A tyrosine, set on a helix between an alanine and a nearby glutamate, marked the site that a nanobody was designed to recognize on a DUF433 domain-containing protein from Truepera sp. All structures here were computed, and every effect on binding is a prediction drawn from them, not a measurement.

Target sequence: MAIALEPIPLPLTADEHGVVRVTGTRVPIDFIVYDYRNGATAEDIVEHYPTLKLSDVHAVLSYYLEHRREVDAYVAEQEGLANAKRHEVERAYQRKDLRERLLARLQNPPPDSSR

Starting nanobody: QVQLQESGGGLVQAGGSLTLSCAVSGLTDDIYGMGWFRQAPGKEREFVAAISRILDLIYYTDSVKGRFTISRDNAKNTVFLQMNSLKPEDTAVYYCAASRSANPLGSRIREKYNYWGQGTQVTVSS

In silico complex, binder last:
């Protein structure tokens, strides 16, 4: 009997916001690509993210090597969104903190600063 | 520059079918998403369907799932919207759109689309 050749499904799933993760895990494709670019083997990646199957990591890396431009653009966009979000949160916190300090002064003026 | 040209609109009776086409030309190297939007009179332009170059991911708005199919040709310069089981509420101007975003979905989806066609009218009579 000859070996039956069946396609192996690509283990990547996108959510409703277009975020791509390894199917059945919370690990974004970005993390695999980042480790690979820094010289990690598939085995190193599984050690770093133990919920991943070695076969799935190899499948993702194979897809990446065949679609490098598209995946690189996706990863860069995700990095840009994460950086912009962090800046937005930091700015909102600074504004909220300043407002809170100002309101506290209006309600509880410093005892030595009557100006 | 990227240019988009829709075709295939027209008048059809309820239950009928239409296929919309969108020809894409110009500098397309950084186009990672293609989509269809529609605008009925007095309403905001709404998302209908999109296809991404990454994983060939396909997204539909709920009201068209199972009835509409988005696809592209092997050359990736033409995008299609096959519309089956059409209803009067599908009546709208349909716009083809292209995105430089590698993730053409998510919040503020219209803002992710950089290039727009002129639109093609689809009218579904009862």
């Amino acid at each position: 009997m000859a070996i039956a050749l069946e396609p192996i499904p690509l283990p990547l799933t996108a959510d409703e916001h277009g975020v791509v993760r390894v199917t059945g895990t919370r690990v974004p494709i970005d993390f695999i690509v980042y480790d690979y670019r820094n010289g990690a083997t598939a085995e190193d990646i599984v050690e770093h993210y133990p919920t991943l199957k070695l076969s799935d990591v190899h499948a993702v890396l194979s897809y990446y090597l065949e679609h490098r431009r598209e995946v690189d653009a996706y990863v860069a966009e995700q990095e840009g969104l994460a950086n912009a979000k962090r800046h937005e949160v930091e700015r909102a916190y600074q504004r909220k903190d300043l407002r809170e300090r100002l309101l506290a002064r209006l309600q509880n003026p410093p005892p030595d600063s009557s100006r | 520059q990227v240019q988009l040209q829709e075709s295939g609109g027209g008048l059809v009776q309820a239950g009928g079918s239409l296929t919309l086409s969108c020809a894409v030309s110009g500098l397309t190297d950084d186009i990672y998403g293609m989509g269809w939007f529609r605008q009925a009179p007095g309403k905001e332009r709404e998302f209908v369907a999109a296809i991404s170059r990454i994983l060939d991911l396909i997204y539909y708005t709920d009201s068209v799932k199972g009835r509409f199919t988005i696809s592209r040709d092997n050359a990736k310069n033409t995008v299609f919207l096959q519309m089956n089981s059409l209803k009067p509420e599908d009546t709208a101007v349909y716009y083809c759109a292209a995105s430089r975003s590698a993730n053409p979905l998510g919040s503020r989806i219209r803002e992710k689309y950089n290039y727009w066609g002129q639109g093609t009218q689809v009218t579904v009579s009862s």

Residues are numbered sequentially along each chain, not by an antibody scheme. The tyrosine was the target's Y74. The nanobody's CDR2 loop lay against it and nearby nonpolar residues, while CDR3 reached from the target's H17 and G18 to E77. Each mutant was built from the best design so far and compared with it.

## N103→Y

In CDR3, the nanobody's N103 hydrogen-bonded to the backbone of the target's H17 and rested against G18. With N103→Y, predicted binding was greatly reduced. The mutant could not be placed on the target with confidence. A rigid aromatic ring may have been a poor fit beside this stretch of backbone, and asparagine was kept.

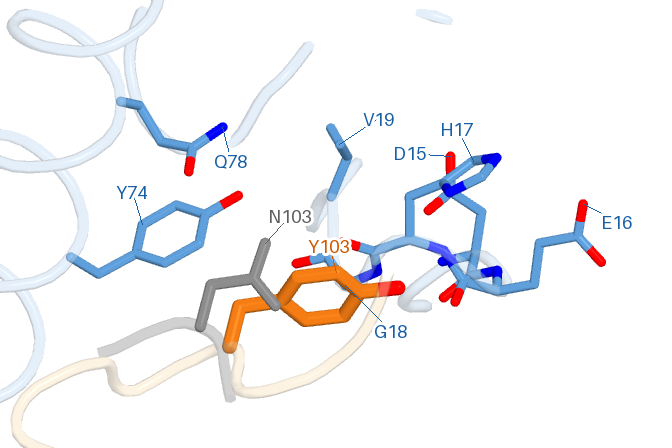
N103→Y laid onto the earlier design's pose near H17, G18 and Y74, with the old side chain gray, the new one orange and target residues blue. Dashes in these pictures mark polar contacts in a single prediction; the discussion ignores those that don't recur across predictions.

## S101→A

The mutation S101→A removed the hydroxyl from a CDR3 serine that hydrogen-bonded to the target's E77. Predicted binding was essentially unchanged. Alanine only grazed E77, so the bond apparently added little, as is common where water can take a partner's place. Serine stayed.

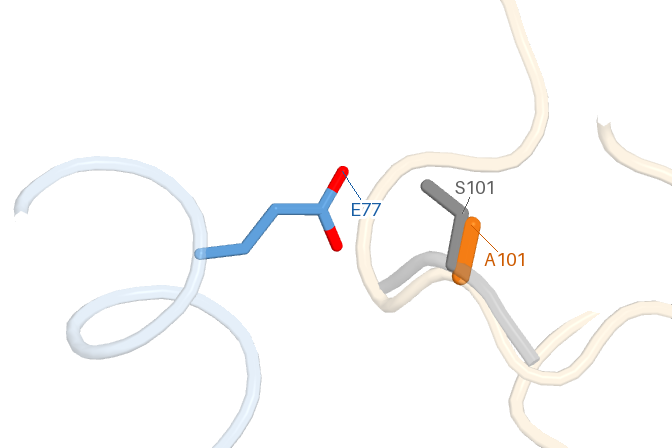
S101→A beside the target's E77.

## L105→F

L105 of CDR3, which brushed the target's E16 and H17, was enlarged by L105→F. The mutant ranked about level and was not adopted. Phenylalanine found no lasting contact, although Y32 in CDR1 now leaned on the target's R69. The extra bulk seemed to offer the interface nothing.

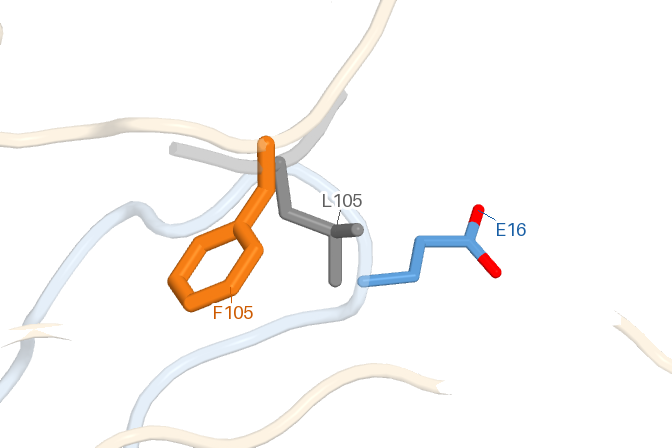
L105→F near the target's E16.

## R53→K

In CDR2, R53 lay against the target's E70 and formed a salt bridge with it, while also sitting near the like-charged R69. R53→K left predicted affinity about where it was. Lysine lost the bridge and only skimmed the target's Y63. Attraction to E70 may have been partly offset by repulsion from R69, making the bridge dispensable. Arginine remained.

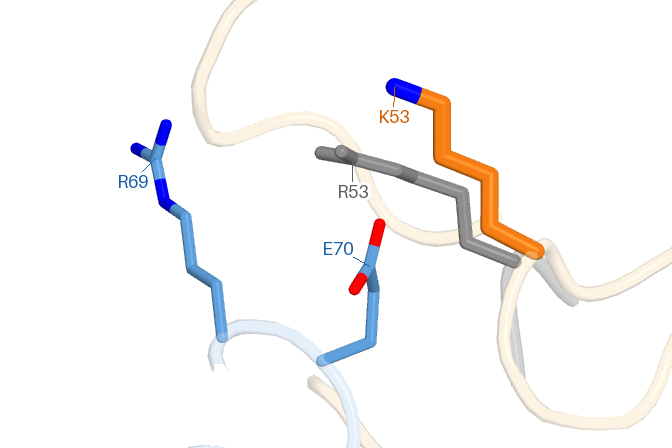
R53→K with the target's R69 and E70.

## R53→V

R53→V replaced the same arginine, the partner of the target's E70, with a short, branched, uncharged residue. This mutant scored below the best design so far and was set aside. Its position on the target was uncertain. Since lysine had been tolerated, length or positive charge probably mattered more than a particular salt bridge.

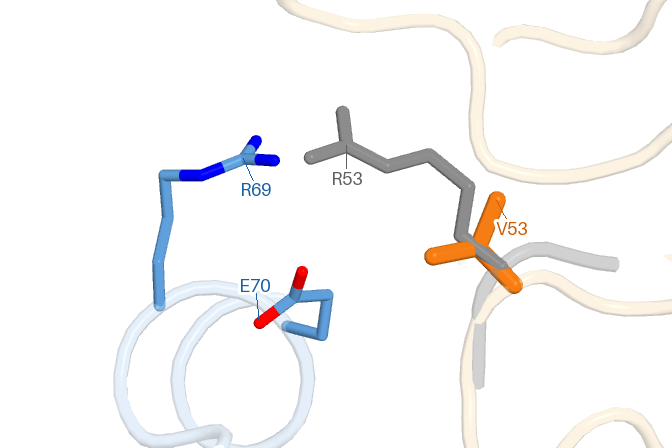
R53→V with the target's R69 and E70.

## Y59→L

The nanobody's Y59, in CDR2, made only glancing contact with the target's A14, D15 and G18. After Y59→L, predicted binding held steady. Leucine had no consistent partner. Elsewhere, N103 gained a hydrogen bond to the target's Q78, and R53 was no longer close to R69. Position 59 appeared peripheral, and tyrosine was retained.

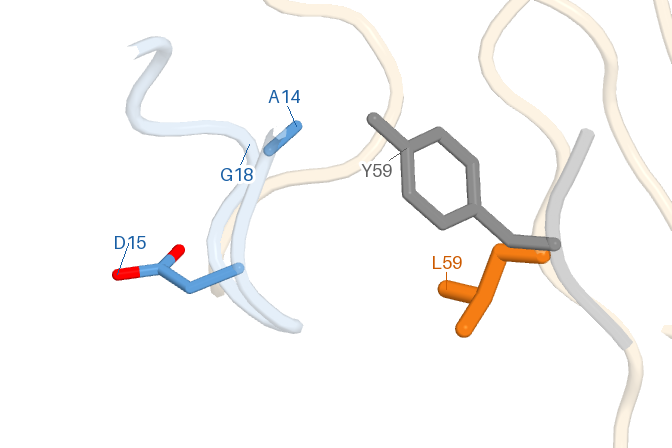
Y59→L near the target's A14, D15 and G18.

## N103→R

N103→R put a long, positive side chain in place of the asparagine that touched the target's G18 and bonded to the H17 backbone. Predicted affinity rose sharply, and the mutant became the best design so far.

Arginine preserved the bond to H17, added one to Q78, and lay along the target's E77 and L81. The nanobody's P104 now met Y74, L105 met H17 and Y32 met R69, while I54 lost V71 and R53 drew away from R69. Arginine's reach and flexibility probably let it span the gap from the H17 loop to the helix, with its charge suiting the acidic surroundings.

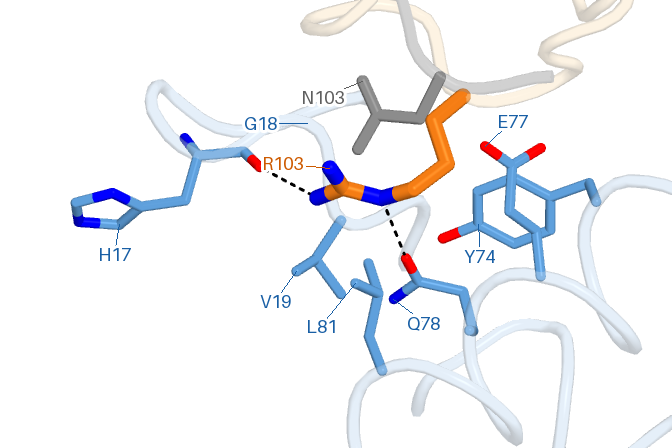
N103→R among the target's H17, G18, Y74, E77, Q78 and L81.

## I54→L, L55→G and R103→N

This mutant combined I54→L and L55→G in CDR2 with R103→N in CDR3. I54 had rested on the target's Y74. L55 had nestled against L12, V20 and Y63, with a backbone hydrogen bond to Y63, and R103 had linked H17 to the helix.

The combination ranked far worse and was dropped. No reliable binding geometry emerged. Giving up arginine undid an earlier gain, and glycine stripped away a nonpolar side chain, but this mutant could not apportion the loss among its mutations.

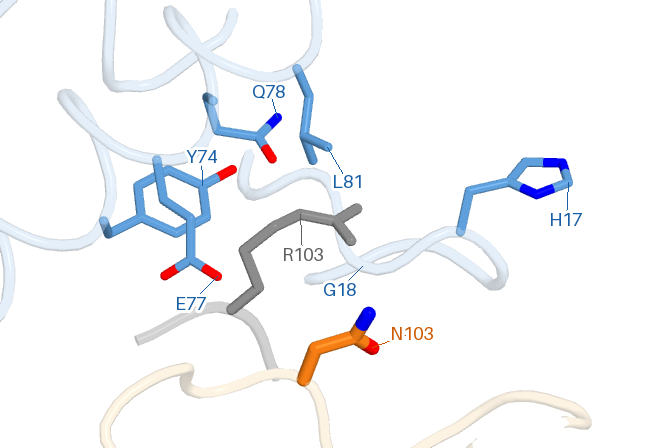
R103→N laid onto the earlier design's pose near the target's H17, E77, Q78 and L81.

## L105→S

With arginine at 103, the nanobody's L105 lay against the target's H17. L105→S made it small and polar. Predicted binding fell steeply, so leucine stayed. The model gave no dependable placement. The lost contact alone hardly explained so large an effect; a polar residue here may have disturbed the shape of CDR3.

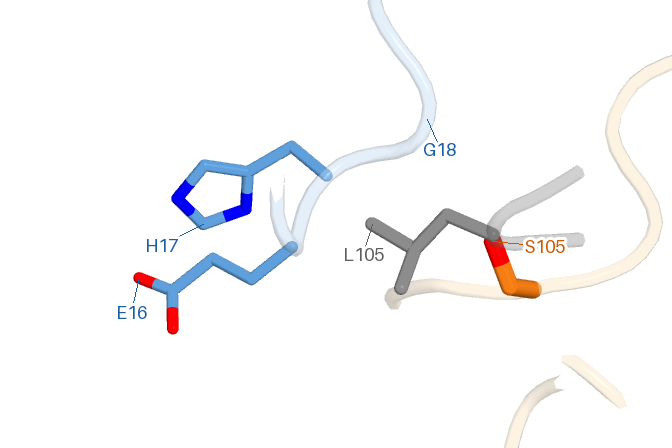
L105→S near the target's E16, H17 and G18.

## I54→L

I54→L was now made alone, shifting the branch point of the CDR2 side chain that rested on the target's Y74. Predicted binding improved, and the mutation was carried forward. Leucine held Y74 and also reached Y63 and V71. Branching farther from the backbone probably fitted this nonpolar hollow better. The result also suggested that I54→L had not caused the earlier triple mutant's decline.

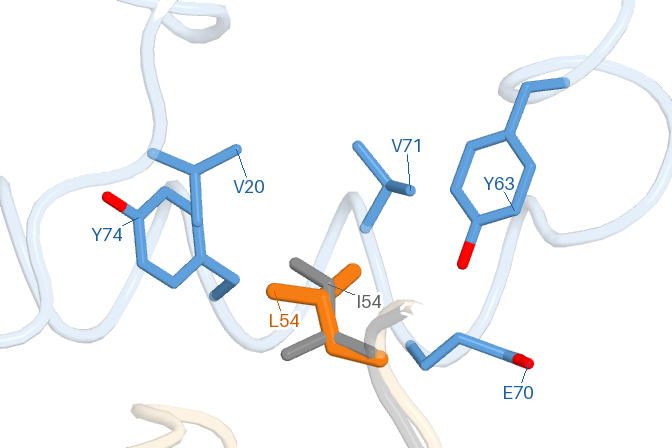
I54→L among the target's V20, Y63, V71 and Y74.

## R103→Y

R103→Y exchanged the arginine that touched the target's H17, E77, Q78 and L81 for an aromatic residue. The mutant scored far below the best design so far and was discarded. Tyrosine touched only G18. The nanobody also lost the contacts of L54 with Y63, P104 with Y74 and L105 with H17. Tyrosine had now fared badly here in two backgrounds, suggesting that bulk could not substitute for a flexible, hydrogen-bonding side chain.

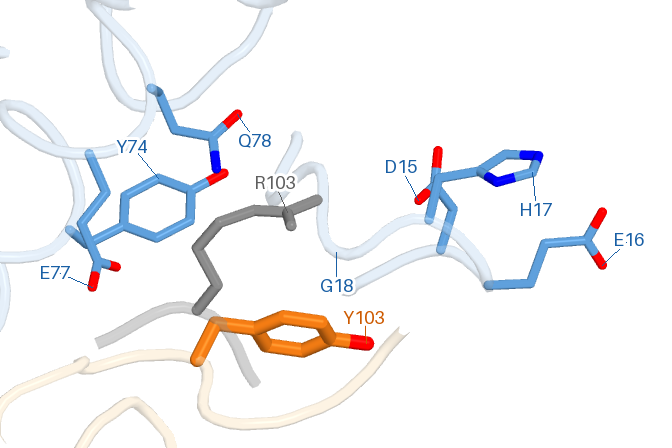
R103→Y near the target's H17, G18, E77 and Q78.

## S52→L, L105→A and I109→Q

S52→L in CDR2 came together with L105→A and I109→Q in CDR3. Of the old residues, only L105 had a steady partner, the target's H17. The mutant ranked better, and all three mutations were kept.

L52 and Q109 stayed clear of the target, and A105 just brushed H17 and G18. The nanobody's L57 gained contact with A14 and P104 with G18, and R103 formed a backbone hydrogen bond with E77. R103 lost its bond to H17, and L54 its contact with Y63. The loops may have settled differently, but the contacts did not explain the gain, and no single mutation could be credited. Position 105 evidently did not need a large side chain in this setting.

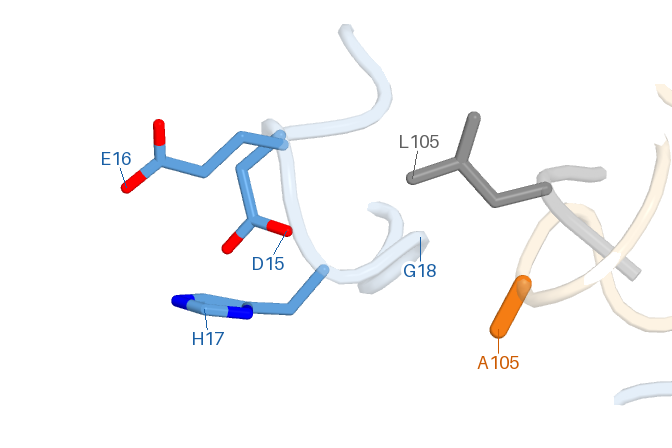
L105→A near the target's E16, H17 and G18.

## L54→F

The nanobody's L54 sat against the target's V71 and Y74 when L54→F enlarged it. Predicted affinity fell, and leucine was retained. Phenylalanine kept both partners and added V20, I29 and Y63, so wider contact did not mean a better fit. The ring may have crowded a hollow better suited to leucine.

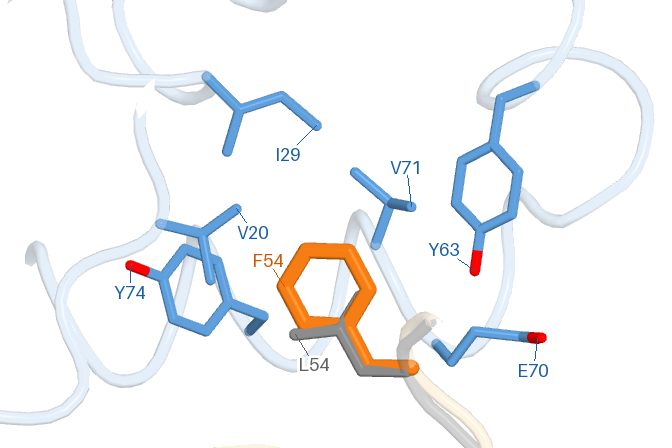
L54→F among the target's V20, I29, Y63, V71 and Y74.

## P104→T

P104 in CDR3 touched both G18 and Y74 of the target. P104→T reduced predicted binding severely and was not kept. Threonine stayed on G18 and hydrogen-bonded to its backbone, but lost Y74. The new bond apparently could not replace proline's nonpolar contact with the tyrosine or its stiffening of the loop.

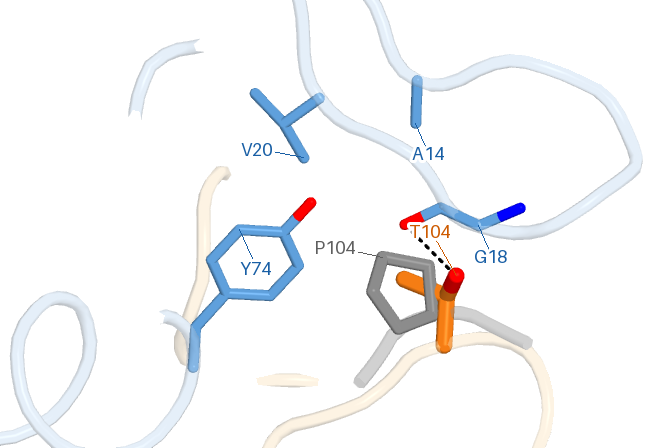
P104→T near the target's G18, V20 and Y74.

## A102→E

A102 in CDR3 fitted against the target's A73 and Y74 and made a backbone hydrogen bond with E77. With A102→E, the mutant ranked far worse, and alanine stayed. No convincing arrangement of the complex was found. Glutamate probably brought too much bulk to a close fit, along with a negative charge near the target's E70 and E77.

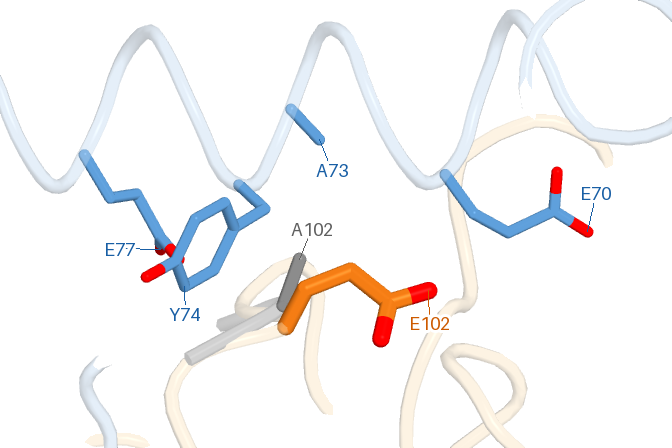
A102→E among the target's E70, A73, Y74 and E77.

## What the predictions favor

The best design overall carried S52→L, I54→L, N103→R, L105→A and I109→Q. It ranked far above the starting nanobody, and its interface was modeled with confidence.

Final nanobody: QVQLQESGGGLVQAGGSLTLSCAVSGLTDDIYGMGWFRQAPGKEREFVAAILRLLDLIYYTDSVKGRFTISRDNAKNTVFLQMNSLKPEDTAVYYCAASRSARPAGSRQREKYNYWGQGTQVTVSS

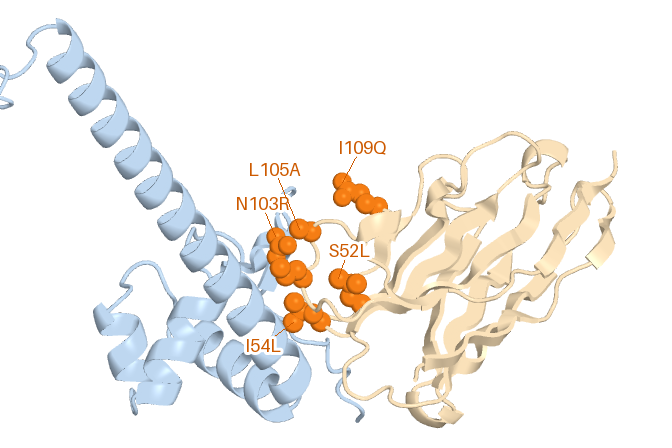
The whole final complex, with the target pale blue, the nanobody pale orange and side chains that differ from the start as orange spheres.

The predictions favor a binder that surrounds the target's Y74 with closely fitted nonpolar residues: leucine at 54, alanine at 102 and proline at 104. Position 103 is best served by arginine, reaching E77, Q78 and L81. The binder's L55 covers L12, V20 and Y63, though its contribution was never isolated. Near E70, position 53 prefers a long, positive side chain, while D29 and Y32 of CDR1 rest on neighboring R69. Positions 59 and 101 appear more forgiving.

The substitutions to avoid are phenylalanine at 54, tyrosine at 103, valine at 53, glutamate at 102, threonine at 104 and serine at 105. On this surface, the models reward a side chain of the right shape more than an extra contact or hydrogen bond.